# Fitting a minibinder to a DUF4440 domain

How do you grip a surface where greasy side chains, charges and exposed backbone sit side by side? This site on a DUF4440 domain-containing protein is assembled from helices, strands and proline-rich loops. A binder has to cover its nonpolar patches while leaving the neighboring polar groups with either water or a hydrogen-bond partner.

Target sequence: MKTIIPMLALVATLASCAKSGEPANVQALNQQFVQAWNSKETDKIIGMLDDNVQFAQGETRFSGKSEVGEKWVRATINTISDLRLSPRSSVADTQIAYEAGTFTVEVLPEVAGEPRGIGEGNVMLLWKKAADESWKLSYAQLEDLPVRVK

Starting binder, a 92-residue minibinder: GEDEDDRRFRRLLRELFRGNEDAVGEAKAHLEFFIRRHPYLALSYDEIRRYVRIFLRRNYPDLLDDDDFDDEVFEELVQLLFNELQRRRAQQ

A model of the two together, with the target as the first chain:
């Protein structure tokens, strides 16, 4: 009986101490990411990218913060508005977090007065804790459906 | 040139949509902008063909089920979009 009580208390104490570094709040990370896209805060989005970030869509791959920032973020941010994520699966621990689901956007016309569209598809965003304890986007996978005409 | 390609693209769309000018205008705007807003994507001919087919099915569902749907015009349309993507990527 003495051994059981001390062991349970010790295990609870060690488990509490072993939880240094909280798991990511992946919903908050994705909310900040979405808000930056919708506010056209390009430099803020690029600042959320890990130095070694990977982007994939079909056979297209971009690698590294400079290429992903240029060829994904800067190239597309002004073509869409009203980005919304609908999560279907998420897991987070103290080093890695992901959220996968679907997205919708309004696809802006190139010329004023042309038809608007609805963009939608599958998305997975994976976050990693950086050496400075900040969370950075490490992998983005997109699979877009063709635009639905509004 | 680009003016010739634009006229051919419009003609192909008119043939495909059988004179429904609203559908021609909508499809032209969205398909051209898809190419222009993705200048860095490496899309194969087959990926563009799949995109266009699904685009038509989602937005003009009766078109693909029409017995008069012209597969040859459809493939010419896809080829023009593919050529435009290749041209834009070569200019970067």

The binder meets the site with its second and third helices and the loop between them. Every structure and outcome here is computed, and none has been confirmed by experiment. Each candidate is built on the current lead and compared with it.

## 1. Position 37

Mutating R to V at position 37 is predicted to impair binding severely. In the starting binder, this helix 2 arginine lies against the target's T79 and V107, and with valine the model finds no reliable binding mode. Valine probably lacks the reach, and its branched side chain also suits helices poorly.

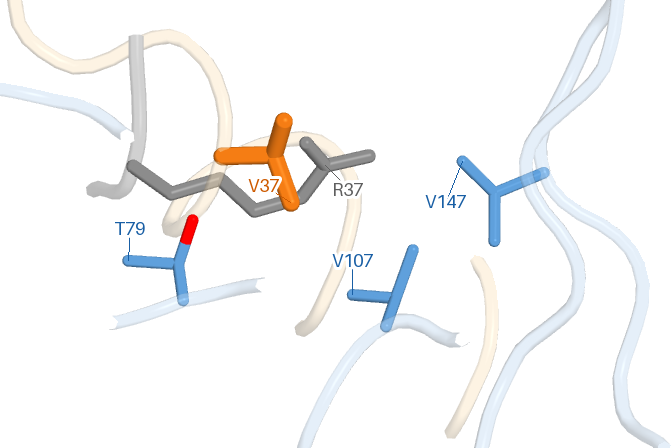
R to V at position 37 near the target's T79, V107 and V147, with the old side chain gray, the new one orange and target residues blue. Throughout, dashed lines are the polar contacts of just the one model drawn; the text counts only contacts that most of the models share.

## 2. Positions 37 and 40

With R to Q at position 37 and Y to R at position 40, the candidate scores far below the lead. Binder Y40, in the loop, normally rests on the target's F62, K71 and A75. Arginine there removes a ring and could bring positive charge close to K71, while glutamine shortens and neutralizes position 37. Either might explain why no convincing complex emerges.

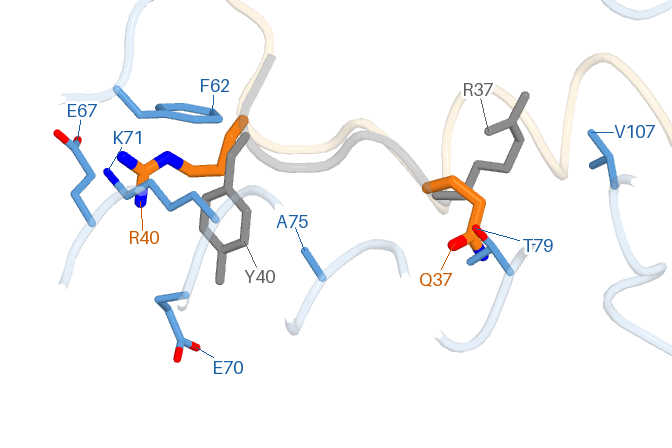
R to Q at 37 and Y to R at 40, laid onto the earlier pose, near target F62, K71, A75, T79 and V107.

## 3. Positions 41 and 42

Changing L to M at position 41 and A to K at position 42 is predicted to improve binding. These loop residues keep their roles: 41 touches the target's T60, and 42 forms a backbone hydrogen bond to it. Flexible methionine may fit more comfortably, or lysine may complement the nearby target E59, but the contacts settle neither idea. Both mutations enter the current lead.

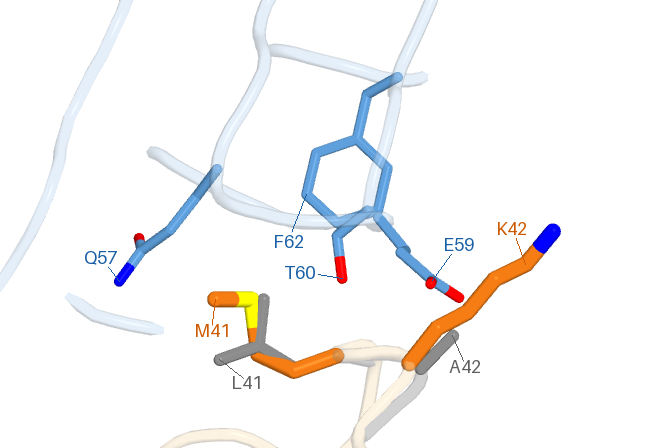
L to M at 41 and A to K at 42, beside target Q57, E59, T60 and F62.

## 4. Positions 33 and 40

The modelled interface deteriorates with F to W at position 33 and Y to F at position 40. Binder F33, on helix 2, touches the target's T79, V107 and E110. Tryptophan trades E110 for V147 and adds a hydrogen bond to the T79 backbone, while F40 keeps tyrosine's neighbors. The contacts do not explain the decline, and neither mutation is kept.

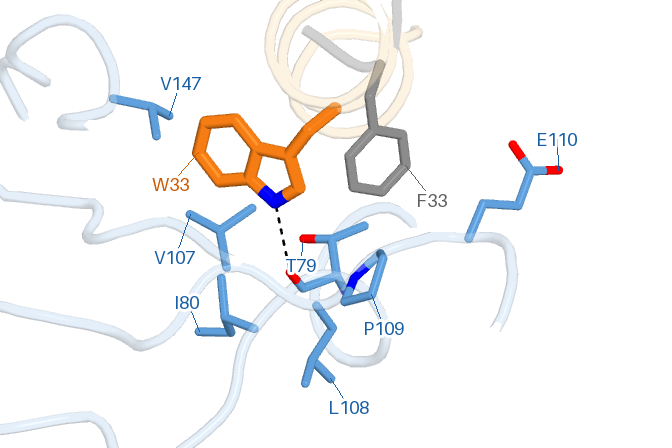
F to W at 33, among target T79, I80, V107, E110 and V147.

## 5. Positions 30 and 89

A candidate with H to M at position 30 and R to K at position 89 is predicted to bind better. On helix 2, histidine touches the target's P115 and V149, whereas methionine reaches V107, R116, G117 and V147. Nearby, binder A29 picks up P115 and F33 gains I80. In exchange, F33 and R37 lose contact with target E110 and T79 respectively, R36 gives up its salt bridge to E110, and binder E32 approaches the like-charged E114.

Position 89, on helix 4, has no lasting target contact with either residue. Methionine nestling between valines is therefore the likelier cause, though it is not tested alone. Both mutations carry forward.

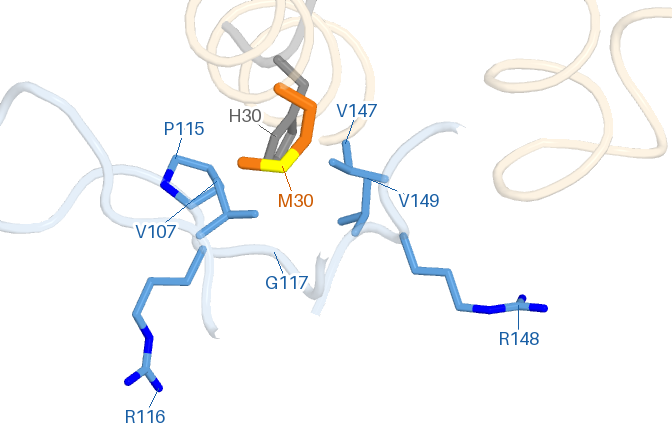
H to M at 30, with target V107, P115, R116, G117, V147 and V149.

## 6. Position 59

N to Y at position 59 is far inferior by the score. This helix 3 asparagine hydrogen-bonds to the backbone of target V147 and V149 and lies against R148 and V149. A compact amide can both donate and accept hydrogen bonds. Tyrosine presumably cannot reproduce that geometry, and the model no longer places the binder with confidence.

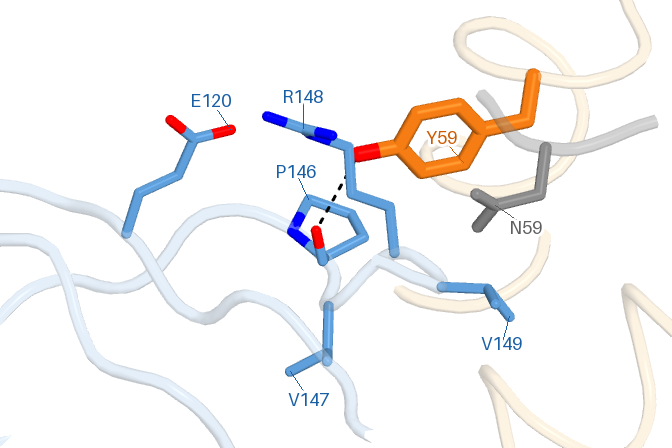
N to Y at 59, alongside target P146, V147, R148 and V149.

## 7. Position 33

On its own, F to W at position 33 improves the modelled interface. Phenylalanine in the current lead touches target T79, I80, V107 and V147. Tryptophan keeps both valines and hydrogen-bonds to the T79 backbone, something phenylalanine's ring cannot do. That bond plausibly outweighs the packing lost here, between binder R37 and target T76, and between binder R58 and target L145.

W33 joins the lead. Candidate 4 carried it too, but alongside F40 and before M30 arrived, so its company seems to matter.

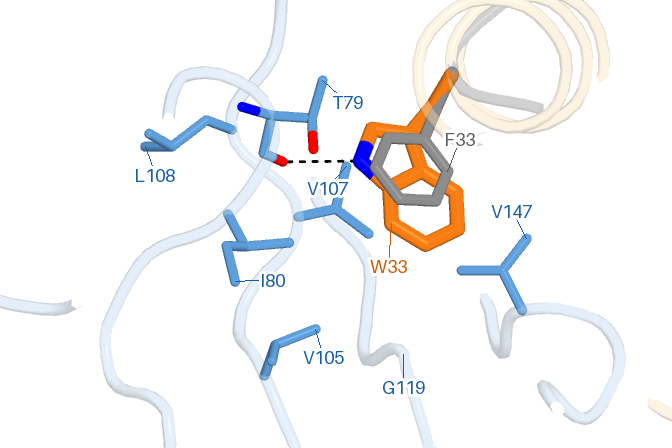
F to W at 33, surrounded by target T79, I80, V107 and V147.

## 8. Positions 54 and 55

Combining I to M at position 54 with F to E at position 55 gives far worse predicted binding and no dependable pose. On helix 3, binder I54 covers target P146, and binder F55 covers V147 and V149. Burying a carboxylate against valines would be costly, which makes glutamate the main suspect, although methionine may contribute.

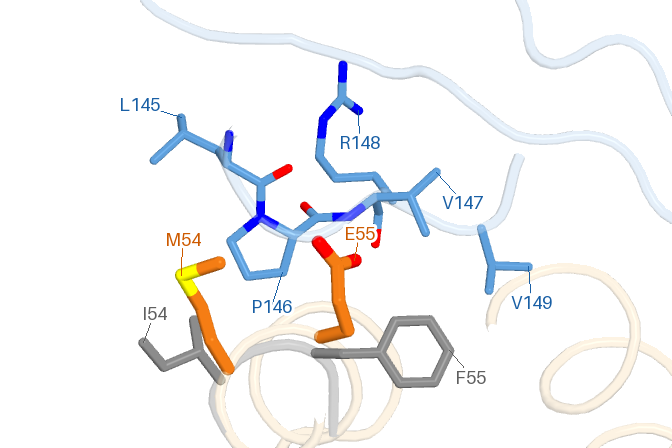
I to M at 54 and F to E at 55, laid onto the earlier pose, near target P146, V147 and V149.

## 9. Positions 38 and 51

H to L at position 38, together with Y to F at position 51, scores far below the lead. Binder H38 ends helix 2 against target D144, while Y51 on helix 3 sits on P146 and hydrogen-bonds to the V147 backbone. Leucine offers the acid no polar partner, and phenylalanine has no hydroxyl to donate. Either loss could be why the docking becomes uncertain.

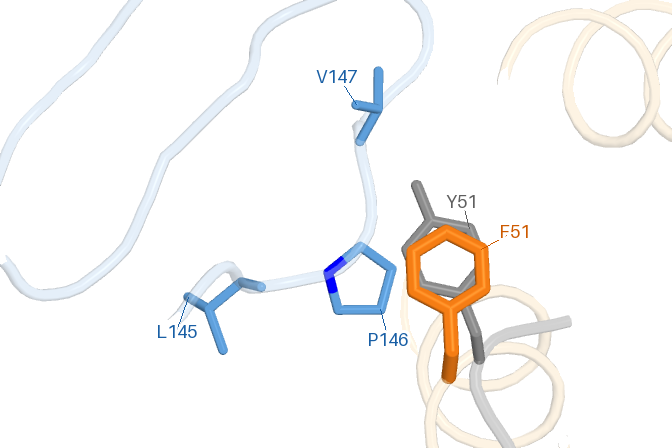
Y to F at 51, next to target L145, P146 and V147.

## 10. Position 30

With M to L at position 30, the binder is predicted to bind worse. Leucine retains target V107, G117 and V147 but exchanges R116 for V149, and binder F55 loses its own contact with V149. The two side chains are similarly greasy, so methionine's longer, unbranched shape seems to be what counts.

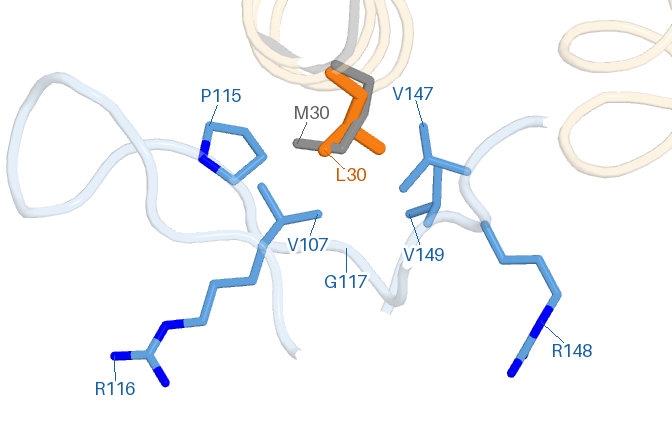
M to L at 30, among target V107, R116, G117, V147 and V149.

## 11. Positions 42 and 55

The pairing of K to R at position 42 and F to Y at position 55 is inferior by the score. Binder residue 42 keeps its backbone bond to target T60, and binder residue 55 still covers V147 and V149. A hydroxyl may be unwelcome beside those valines, but the unchanged contacts leave the cause open.

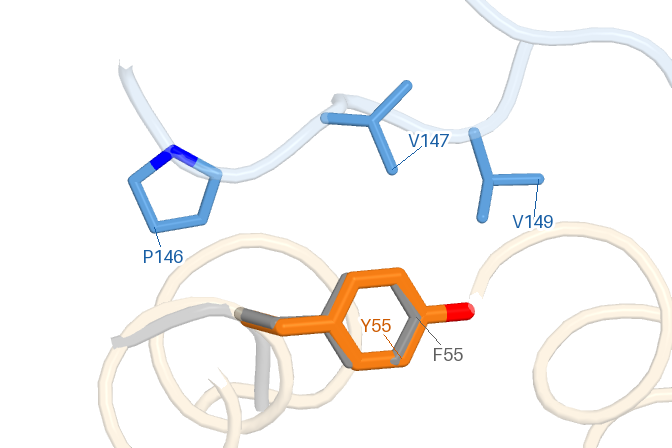
F to Y at 55, facing target P146, V147 and V149.

## 12. Positions 37 and 59

The modelled interface deteriorates sharply under R to H at position 37 and N to L at position 59, leaving no trustworthy pose. In the current lead, binder R37 forms a salt bridge with target D144, which a shorter, mostly neutral histidine is unlikely to sustain. Leucine is close to asparagine in size, but its side chain cannot hydrogen-bond to the target backbone. Both may contribute.

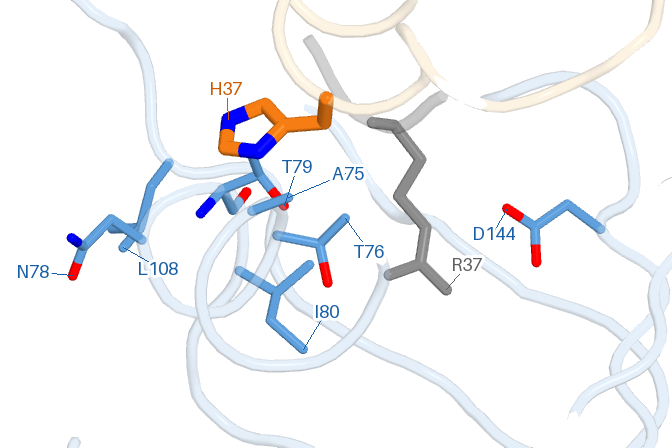
R to H at 37, laid onto the earlier pose, near target T76, T79, I80 and D144.

## 13. Positions 40 and 59

Introducing Y to E at position 40 and N to E at position 59 is predicted to impair binding greatly. The first mutation takes the ring away from target F62, K71 and A75. The second replaces the amide at target V147 and V149 with a carboxylate that cannot donate hydrogen bonds. With no well-defined complex to inspect, their effects cannot be separated.

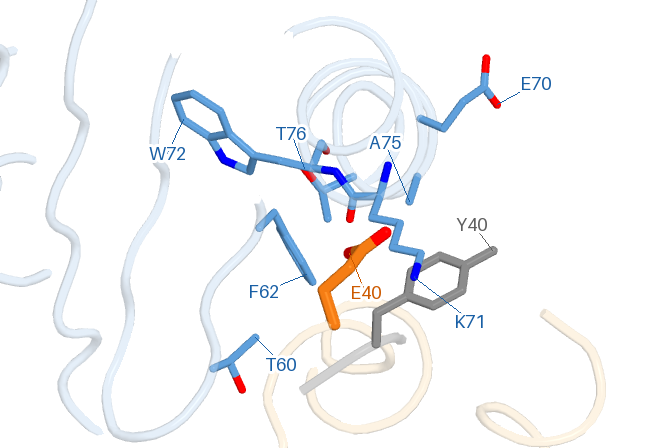
Y to E at 40, laid onto the earlier pose, near target F62, E70, K71 and A75.

## 14. Position 40

Y to F at position 40, now alone, scores below the lead. The ring still meets target F62, K71 and A75, and binder R37 and R58 even regain T76 and L145. The contacts offer no explanation, though the hydroxyl may suit the patch's polar rim. The result suggests that F40 also held back candidate 4.

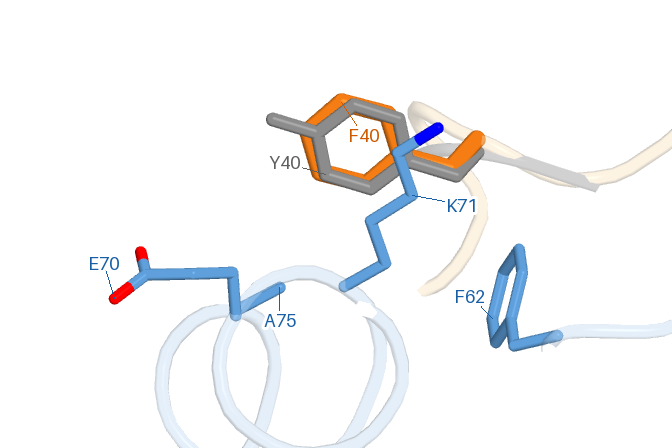
Y to F at 40, with target F62, E70, K71 and A75.

## 15. Position 87

R to E at position 87 leaves predicted binding essentially unchanged. Neither side chain makes steady contact with the target from this spot on helix 4, which probably explains why a charge reversal goes unnoticed. The lead keeps arginine.

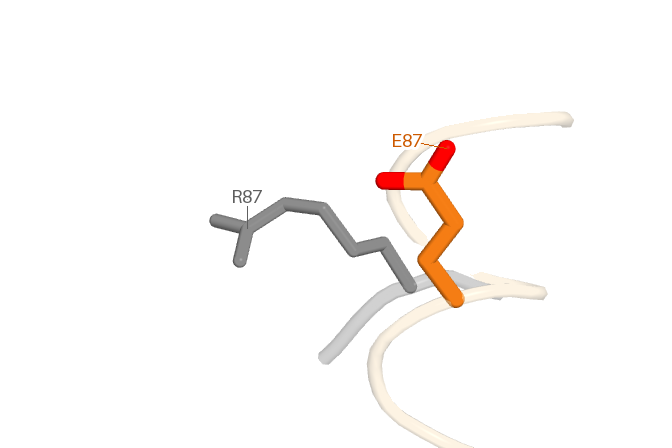
R to E at 87, with no target residue close enough to draw.

## 16. Position 39

P to S at position 39 is superior by the score. Proline in this loop touches target T76, while serine has no stable contact of its own. Around it, binder R36 gains packing on target T79, R37 hydrogen-bonds to Q57 and R58 meets L145, although M41 loses Q57. Removing proline's backbone constraint may let these neighbors settle more favorably. S39 goes into the lead.

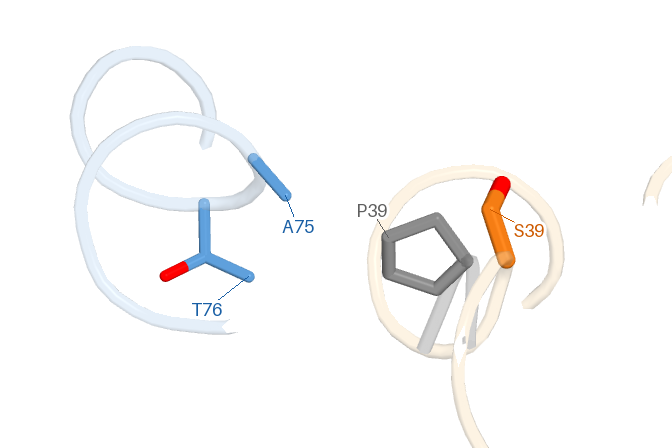
P to S at 39, beside target A75 and T76.

## 17. Position 26

With E to Q at position 26, the candidate scores about level with the lead. Both side chains lie against target P115 and V149 from helix 2, suggesting that shape matters more here than charge. Glutamate stays.

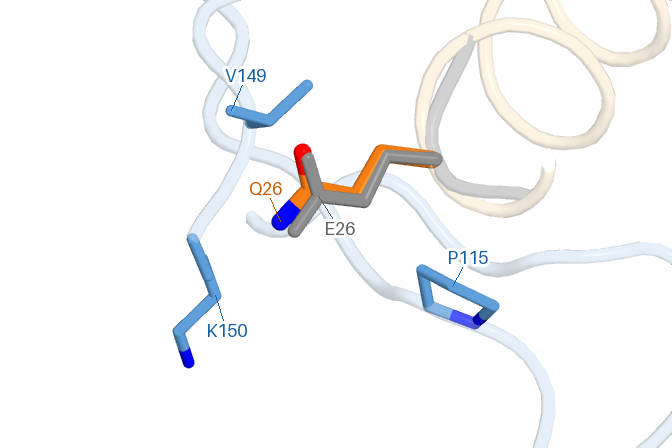
E to Q at 26, near target P115, V149 and K150.

## The resulting design

Candidate 16 is the best overall, with a confidently modelled interface and far better predicted binding than the start. It carries M30, W33, S39, M41, K42 and K89.

Final binder: GEDEDDRRFRRLLRELFRGNEDAVGEAKAMLEWFIRRHSYMKLSYDEIRRYVRIFLRRNYPDLLDDDDFDDEVFEELVQLLFNELQRRKAQQ

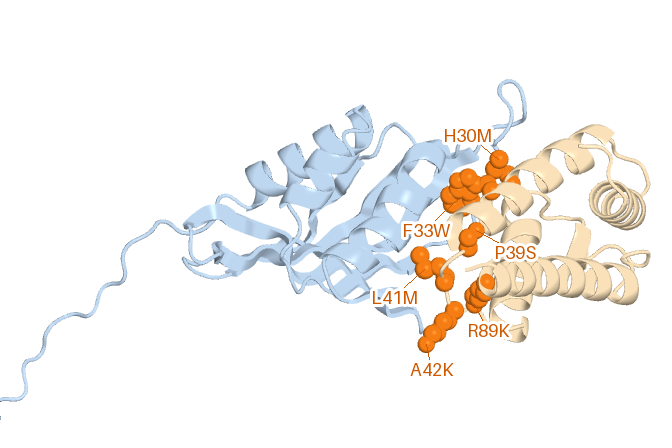
The final complex, with the target pale blue, the binder pale orange and side chains that differ from the start as orange spheres.

## What this target wants

The predictions favor nonpolar packing paired with well-placed hydrogen bonds. Against target V107 and V147, they prefer methionine to leucine at binder position 30, and tryptophan at 33, where it also bonds to the T79 backbone. Position 37 appears to need arginine's length and charge to reach target Q57 and D144.

In the binder loop, they favor tyrosine at 40 against target F62, K71 and A75, and serine over proline at 39. M41 and K42, supported only as a pair, hold the region around target T60.

Along the target's P146 to V149 stretch, the favored arrangement has binder I54 and F55 covering the nonpolar side chains, Y51 and N59 bonding to the backbone, and R58 forming a salt bridge with target E120. Of these, only N59 is probed alone, and R58 is never varied.

The predictions argue against shortening R37, replacing the N59 amide or removing the Y40 hydroxyl. On evidence from paired mutations, they also discourage charges at 40 and 55, a hydroxyl at 55, and stripping the polar groups from 38 and 51. Binder positions 26 and 87 look tolerant of the charge changes tried.